# Reading a nanobody interface on an archaeal TATA-box-binding protein

Our target is the TATA-box-binding protein from Candidatus Bathyarchaeota archaeon, possibly one domain of it.

Target sequence: MKLLREEGFIIKNLPDIIVQNMVSSADIGGKVDLEAGFDVLDNVMYEPGQFPGLIYRMAEPKVVMLLFASGKFVITGAKNEEQIYEAVEKINEILWEHDLIY

Starting nanobody, numbered straight along the chain as shown: QVQLVESGGGLVQPGGRLRLSCAASGFTDNIIEFQWYRQSPGTERELVAAILLVIGETDYGDSVKGRFTISRDNAKTTVYLEMNSLKPEDTATYYCSAYVDFRFYWGRGTQVTVSS

This is the structural model for those sequences.
Amino acid sequence: MKLLREEGFIIKNLPDIIVQNMVSSADIGGKVDLEAGFDVLDNVMYEPGQFPGLIYRMAEPKVVMLLFASGKFVITGAKNEEQIYEAVEKINEILWEHDLIY
Amino acid sequence: QVQLVESGGGLVQPGGRLRLSCAASGFTDNIIEFQWYRQSPGTERELVAAILLVIGETDYGDSVKGRFTISRDNAKTTVYLEMNSLKPEDTATYYCSAYVDFRFYWGRGTQVTVSS
Repeated sequence: MKLLREEGFIIKNLPDIIVQNMVSSADIGGKVDLEAGFDVLDNVMYEPGQFPGLIYRMAEPKVVMLLFASGKFVITGAKNEEQIYEAVEKINEILWEHDLIY
Repeated sequence: QVQLVESGGGLVQPGGRLRLSCAASGFTDNIIEFQWYRQSPGTERELVAAILLVIGETDYGDSVKGRFTISRDNAKTTVYLEMNSLKPEDTATYYCSAYVDFRFYWGRGTQVTVSS
């Protein structure tokens, strides 16, 4: 798994901004089975005719994640950097635990 | 080429209201999120509001919560910022930003001045 730096700067390269909502991105290094993810995960929406990603609402930390079949994903709604790292770790564990990465 | 064009800025008295618009053009991929940022001279740019377009979820900076509202048109190509109960400290250049294909795009800004 690795984090994309340009549009999803998490910490080290962020300009001096007061952040209330952060958009970050990451890449888990493998493809994701979104159809299976829709079947096994809670709090998800997946309508590929409307949006190509699986929308995951994580309760803790409270963020919204957009998972793409390429293994790239977007995290939005985090209040700080710690929440971004926590959400990334949790989604990575969830995806591996359910055999959704291939 | 991708463009974001802000409009609707101007001079307004304290307690007044303004509506900013940001028109997006030239995008071939889905826009993930629109944001409004603002910056006063000598300060850092601060997030004002954001809307996650796919589900319409919004968030706001603490200093504007309850006074400002972000919204979108049905085509999801224009985003609005409704600013009510304006204060002198809201004076800033307001920038529209869009997150598309894992990149941020920025408009050139529109000036909002709140003064009597």

Everything that follows, structures and outcomes alike, is computed by a structure prediction model, and no experiment has tested it.

## The tip of CDR2 and the end of CDR3

We begin with I55F in the binder's CDR2. Computed binding goes down by a wide margin, so the starting design remains the reference. In that reference, the binder's Ile55 nestles against Met45 and Ile55 of the target, a greasy pairing. With phenylalanine, the model no longer places the binder with confidence, so there are no new contacts to read. A plausible reason is size: the bulkier ring may not fit where a compact branched chain did.

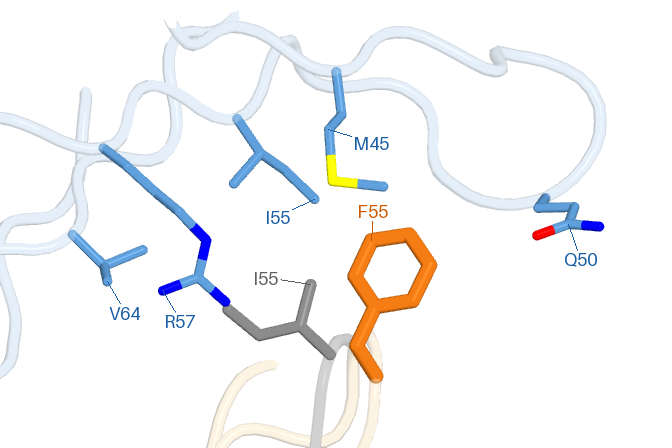
Close-up of I55F, with the old side chain in gray, the new one in orange and target residues including Met45, Ile55 and Arg57 in blue. Throughout, dashed lines are the polar contacts of just the one model drawn; some don't hold up in repeat predictions, and the text doesn't count them.

The next variant is R103K, near the end of CDR3. Computed binding stays level, and the reference is kept. Neither arginine nor lysine holds a steady contact with the target, and both carry a positive charge, which probably explains the flat result. The binder's Ile55 does lose its contact with the target's Met45 in this model, without visible cost.

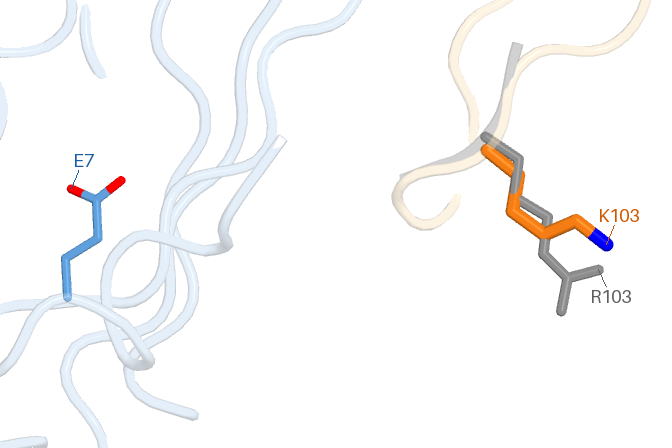
Close-up of R103K, with the target's Glu7 drawn.

Back to CDR2 for I55H. This one comes out far behind in the prediction, and the reference stands. Histidine takes isoleucine's place beside the target's Met45 and Ile55, and again the model finds no placement it trusts. Histidine is more polar than isoleucine and also brings a ring, so it is likely a poor stand-in among apolar neighbors.

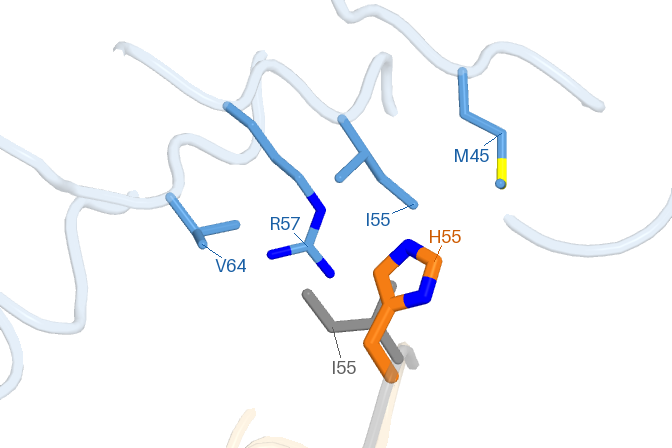
Close-up of I55H, with the target's Met45, Ile55, Arg57 and Val64 drawn.

## CDR1 and its neighbors in CDR3

Now three mutations arrive together: N30F + E33Q in CDR1 and F104D in CDR3. Computed binding goes up, and this variant becomes the new reference. Asn30 only grazes the target's Phe51 and Pro52, whereas Phe30 settles firmly against Phe51. Glu33 gives up a hydrogen bond to Thr76, and Gln33 rests on Val23 instead. Phe104 leaves Val23, and Asp104 sits loosely near Gln20.

The whole binder also shifts, and Tyr37, behind the loops, now hydrogen-bonds to the target's Asn21. An added aromatic contact at Phe51 may help, but the three mutations come as a package, so none can claim the gain.

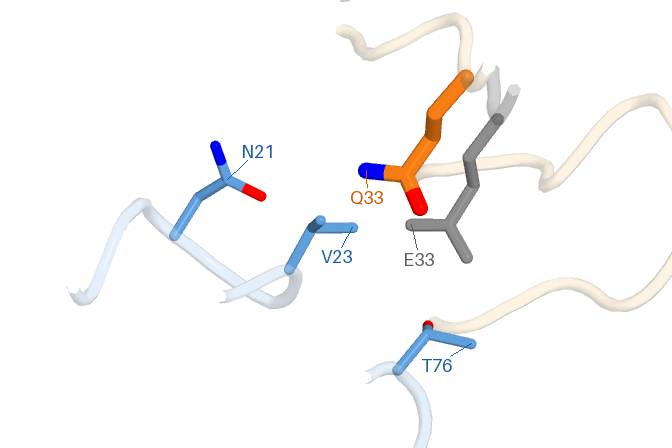
Close-up of E33Q, with the target's Asn21, Val23 and Thr76 drawn.

On that new reference we try D104S. The prediction hardly moves, and the reference is unchanged. Asp104 has only a loose brush with the target's Gln20, while Ser104 forms a hydrogen bond to it. The pose shifts too: Gln33 regains a hydrogen bond to Thr76, while Leu52 and Val54 in CDR2 let go of Leu66. Gains and losses may simply offset each other here.

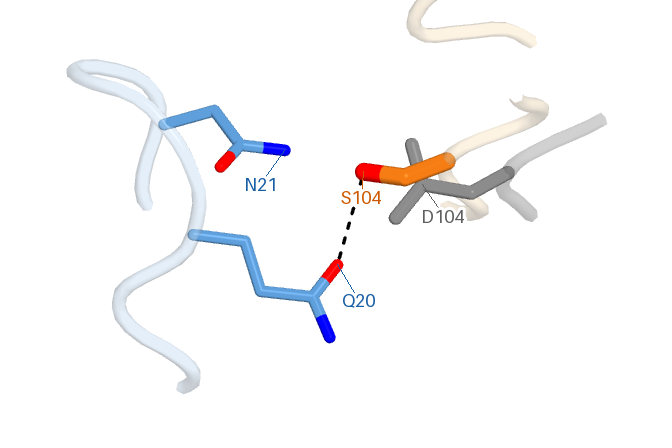
Close-up of D104S, with the target's Gln20 and Asn21 drawn.

Y99P comes next, in CDR3. Computed binding drops steeply, and the reference stays. Tyr99 lies against the target's Val23 and hydrogen-bonds to Ser25. With proline, the model offers no trustworthy placement. Proline has a rigid backbone and lacks tyrosine's hydroxyl and aromatic ring; its stiffness may well disturb the loop.

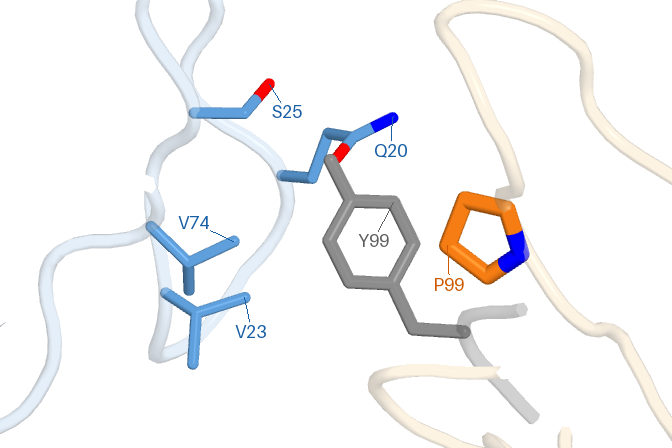
Close-up of Y99P, with target residues including Val23, Ser25 and Val74 drawn.

With Q35V, at the end of CDR1, the outcome is a draw, and the reference carries on. Gln35 has a hydrogen bond to the target's Asn21. Val35 cannot make one through its side chain and holds nothing steadily, and Leu52 also loses Leu66. The level result suggests that this hydrogen bond counts for little in the prediction.

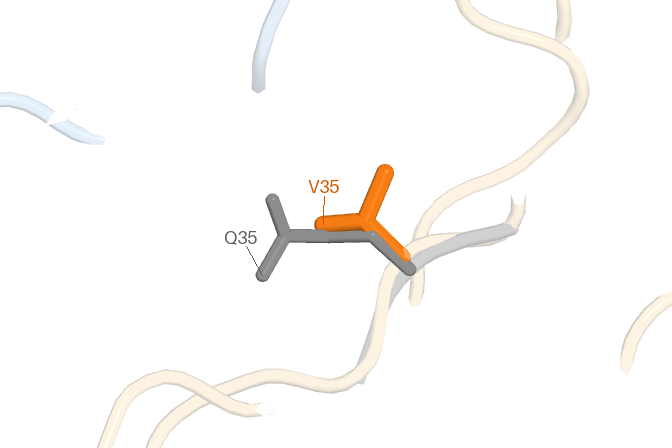
Close-up of Q35V, with the old binder laid onto the new pose and no target residue close enough to be drawn.

Another trio follows: Q35W + Y99N + D104E. Computed binding is about the same as before, and the reference remains in place. Trp35 merely skims Gln20 and Asn21 of the target. Asn99 loses both the packing on Val23 and the hydrogen bond to Ser25, and Glu104 touches nothing steadily. Ile32 also comes away from Val74.

On paper that is a lot of lost contact for no change, and the contact list doesn't explain it. Nor can we tell whether one mutation is covering for another.

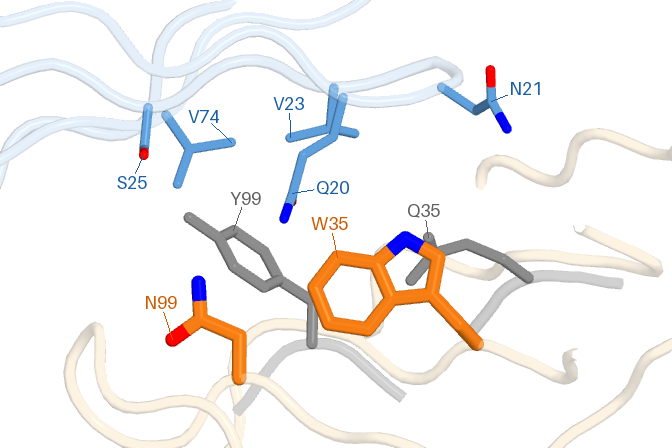
Close-up of Y99N and Q35W, with target residues including Asn21, Val23 and Ser25 drawn.

## The aromatic side chains and the strands beneath them

F102W changes one aromatic residue of CDR3 into a larger one. It comes out ahead in the prediction and becomes the reference. Phe102 lies across the target's Ser25, Phe68, Lys72, Phe73 and Val74; Trp102 keeps all of these except Phe73. The binder resettles around it, with Ile32 reaching Leu66 and Gln33 hydrogen-bonding to Thr76, while Tyr37 gives up its bond to Asn21. Tryptophan's broader aromatic surface plausibly suits this mostly apolar patch.

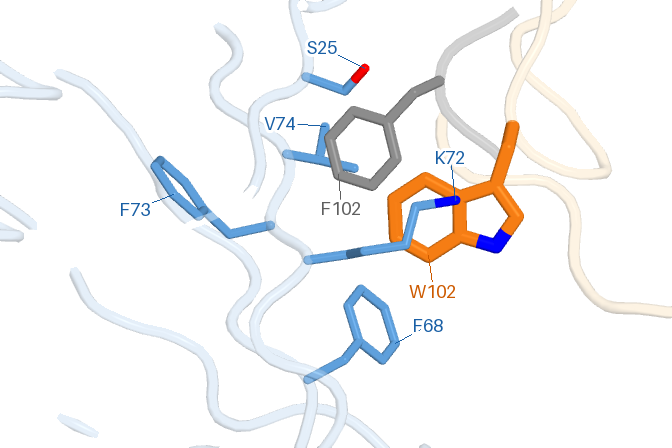
Close-up of F102W, with the old binder laid onto the new pose and the target's Ser25, Phe68, Lys72, Phe73 and Val74 drawn.

We return to position 99 with Y99R. Computed binding goes down sharply, and the Trp102 design is still the reference. Tyr99's contacts with Val23 and Ser25 give way to a hydrogen bond from Arg99 to the target's Gln20. The pose moves, and the damage spreads into CDR1: Ile32 loses Leu66, and Gln33 loses both Val23 and Thr76. A likely reason is the positive charge, which sits poorly beside valines.

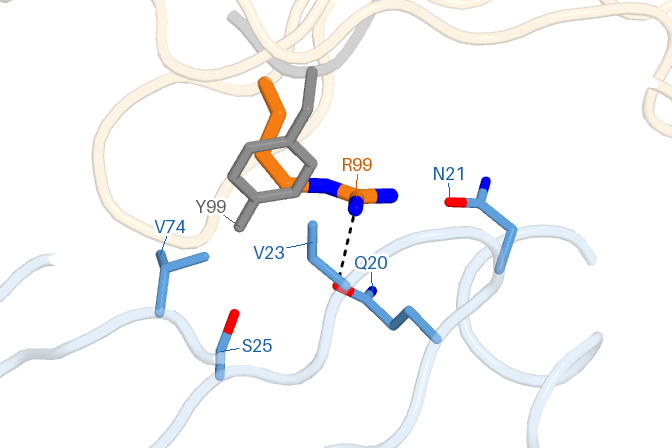
Close-up of Y99R, with target residues including Gln20, Val23, Ser25 and Val74 drawn.

In CDR1, I32W puts a large aromatic where a medium-sized aliphatic was. It falls behind in the prediction, and the reference holds. Ile32 touches the target's Phe51 and Leu66. Trp32 reaches Phe51, Phe68 and Val74, which looks like more contact, not less. But the pose shifts, Phe30 loses Pro52, and Gln33 loses Val23. The extra bulk probably crowds its neighbors out of place.

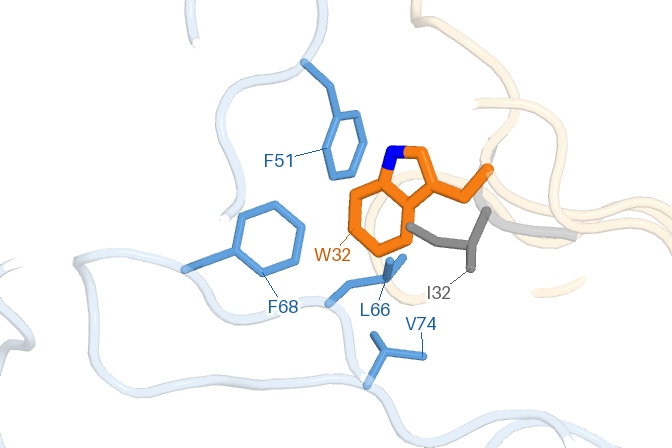
Close-up of I32W, with the target's Phe51, Leu66, Phe68 and Val74 drawn.

## Charges and the rim

E57D, in CDR2, shortens an acidic side chain by one carbon. Computed binding goes up, and Asp57 joins the reference. Both Glu57 and Asp57 form a salt bridge with the target's Arg57, so the charge pairing survives intact. The one recorded addition is that the binder's Ile55 now meets the target's Ile55. Perhaps the shorter chain lets the loop sit a little better, but the contacts explain the gain only in part.

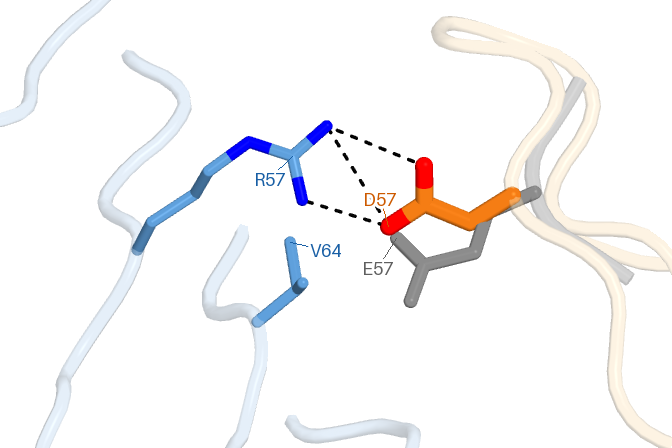
Close-up of E57D, with the target's Arg57 and Val64 drawn.

D101S is a CDR3 mutation. The prediction stays where it was, as does the reference. Neither Asp101 nor Ser101 has a steady contact with the target, so swapping a charge for a small polar group here probably has little to act on.

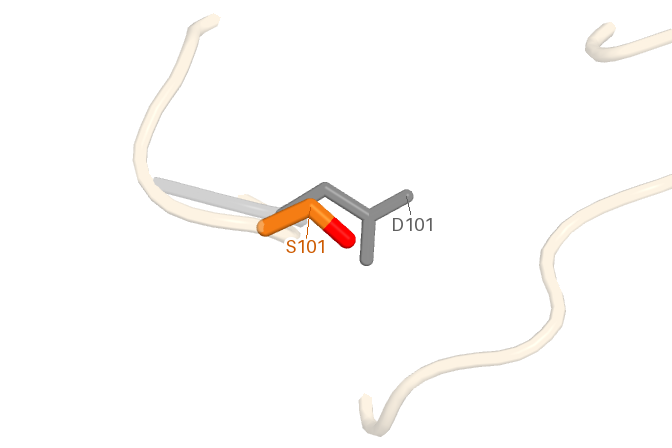
Close-up of D101S, with no target residue close enough to be drawn.

At position 104 we now try D104P. Computed binding goes down, and the reference is retained. Asp104 holds nothing steadily, while Pro104 gains a contact with the target's Glu7. Meanwhile the pose shifts, and Asp59 loses its salt bridge with Lys79. Proline's stiffness may be what unsettles the loop; a new contact is no guarantee of a better design.

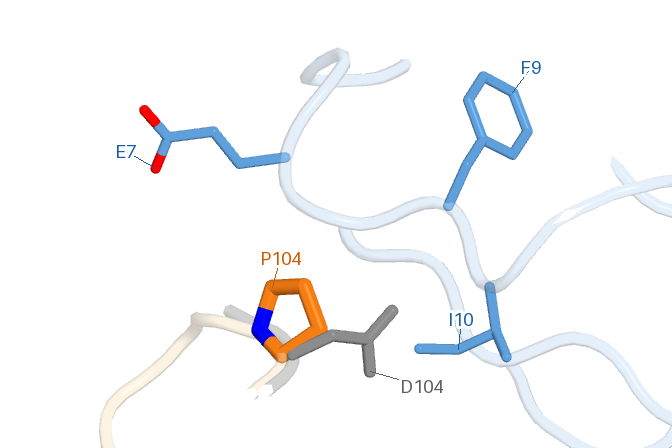
Close-up of D104P, with the old binder laid onto the new pose and the target's Glu7, Phe9 and Ile10 drawn.

D59Y removes that same salt bridge directly. The result is a tie, and the reference keeps its place. Asp59 pairs with the target's Lys79; Tyr59 instead lies against Met22 and Gly77. Nearby, Gln35 comes to rest on Met22, and Tyr37 hydrogen-bonds to that residue's backbone. The new contacts may make up for the lost charge pair.

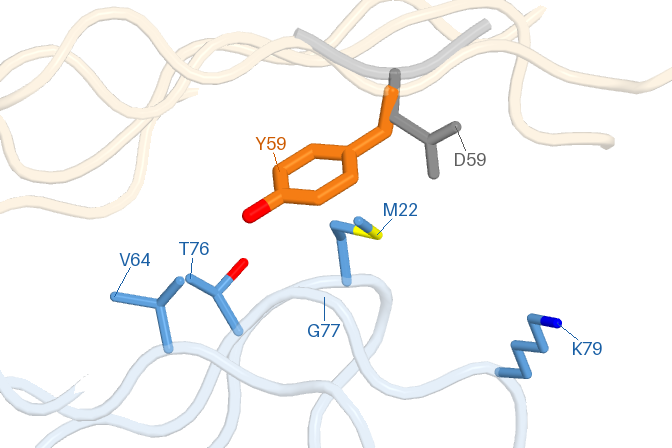
Close-up of D59Y, with target residues including Met22, Gly77 and Lys79 drawn.

R103S takes the positive charge off position 103. Computed binding is essentially unchanged, and the reference stays. Arg103 has no steady partner, and Ser103 only grazes the target's Gln20. With so little contact on either side, a flat outcome is unsurprising.

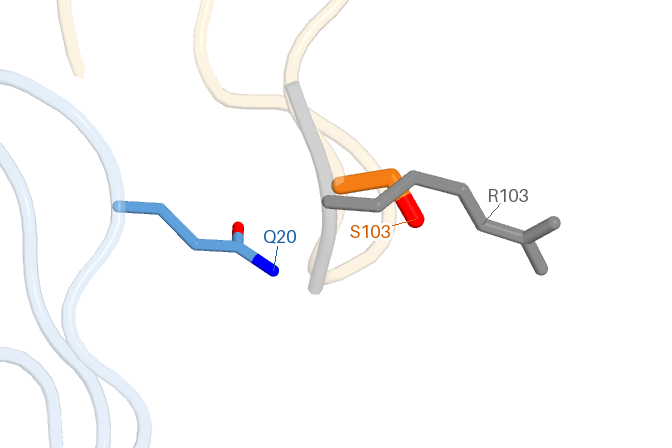
Close-up of R103S, with the target's Gln20 drawn.

## The design that stands at the end

The overall best is the reference carrying N30F + E33Q + F104D + F102W + E57D. Its computed binding is far above that of the starting design, though the model is only moderately confident in the interface.

Final nanobody: QVQLVESGGGLVQPGGRLRLSCAASGFTDFIIQFQWYRQSPGTERELVAAILLVIGDTDYGDSVKGRFTISRDNAKTTVYLEMNSLKPEDTATYYCSAYVDWRDYWGRGTQVTVSS

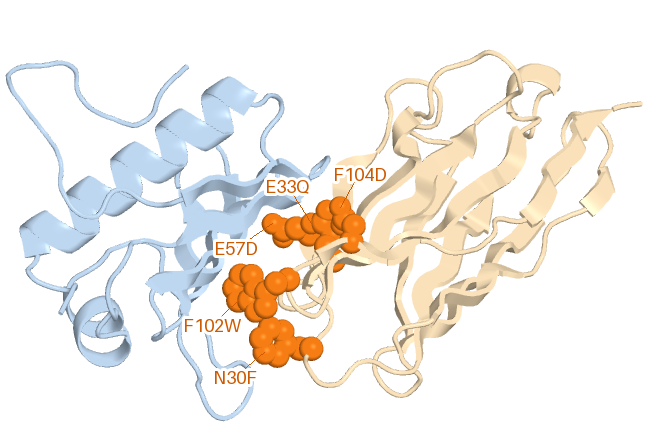
The whole final complex, with the target in pale blue, the binder in pale orange and the side chains that differ from the start as orange spheres.

## What this target wants from a binder

The predictions favor a greasy center with a few well-placed polar contacts. In CDR2, position 55 wants a compact aliphatic side chain against the target's Met45 and Ile55; both ringed replacements, phenylalanine and histidine, fare far worse. Isoleucine at position 32 is likewise favored over tryptophan. Leu52 and Val54 line the same apolar surface, but they are never varied.

Position 102 is where a large aromatic pays off: tryptophan over phenylalanine, spread across Ser25, Phe68, Lys72 and Val74. Position 57 wants an acid facing the target's Arg57, and the shorter aspartate is preferred. At position 59, aspartate and tyrosine do equally well, so the salt bridge to Lys79 looks replaceable.

At position 99, tyrosine is a sound choice, while proline and arginine are to be avoided. Asparagine passes without loss, but only alongside two other mutations. Position 104 accepts aspartate or serine, and glutamate in that same combination, but not proline. Phe30 and Gln33 arrive with a gain shared with Asp104, so their separate worth stays open.

Positions 35, 101 and 103 give little leverage in the changes tried. The broader lesson is to judge a mutation by what it does to the whole pose: Trp32 and Pro104 both gain contacts of their own and still come out behind in the prediction.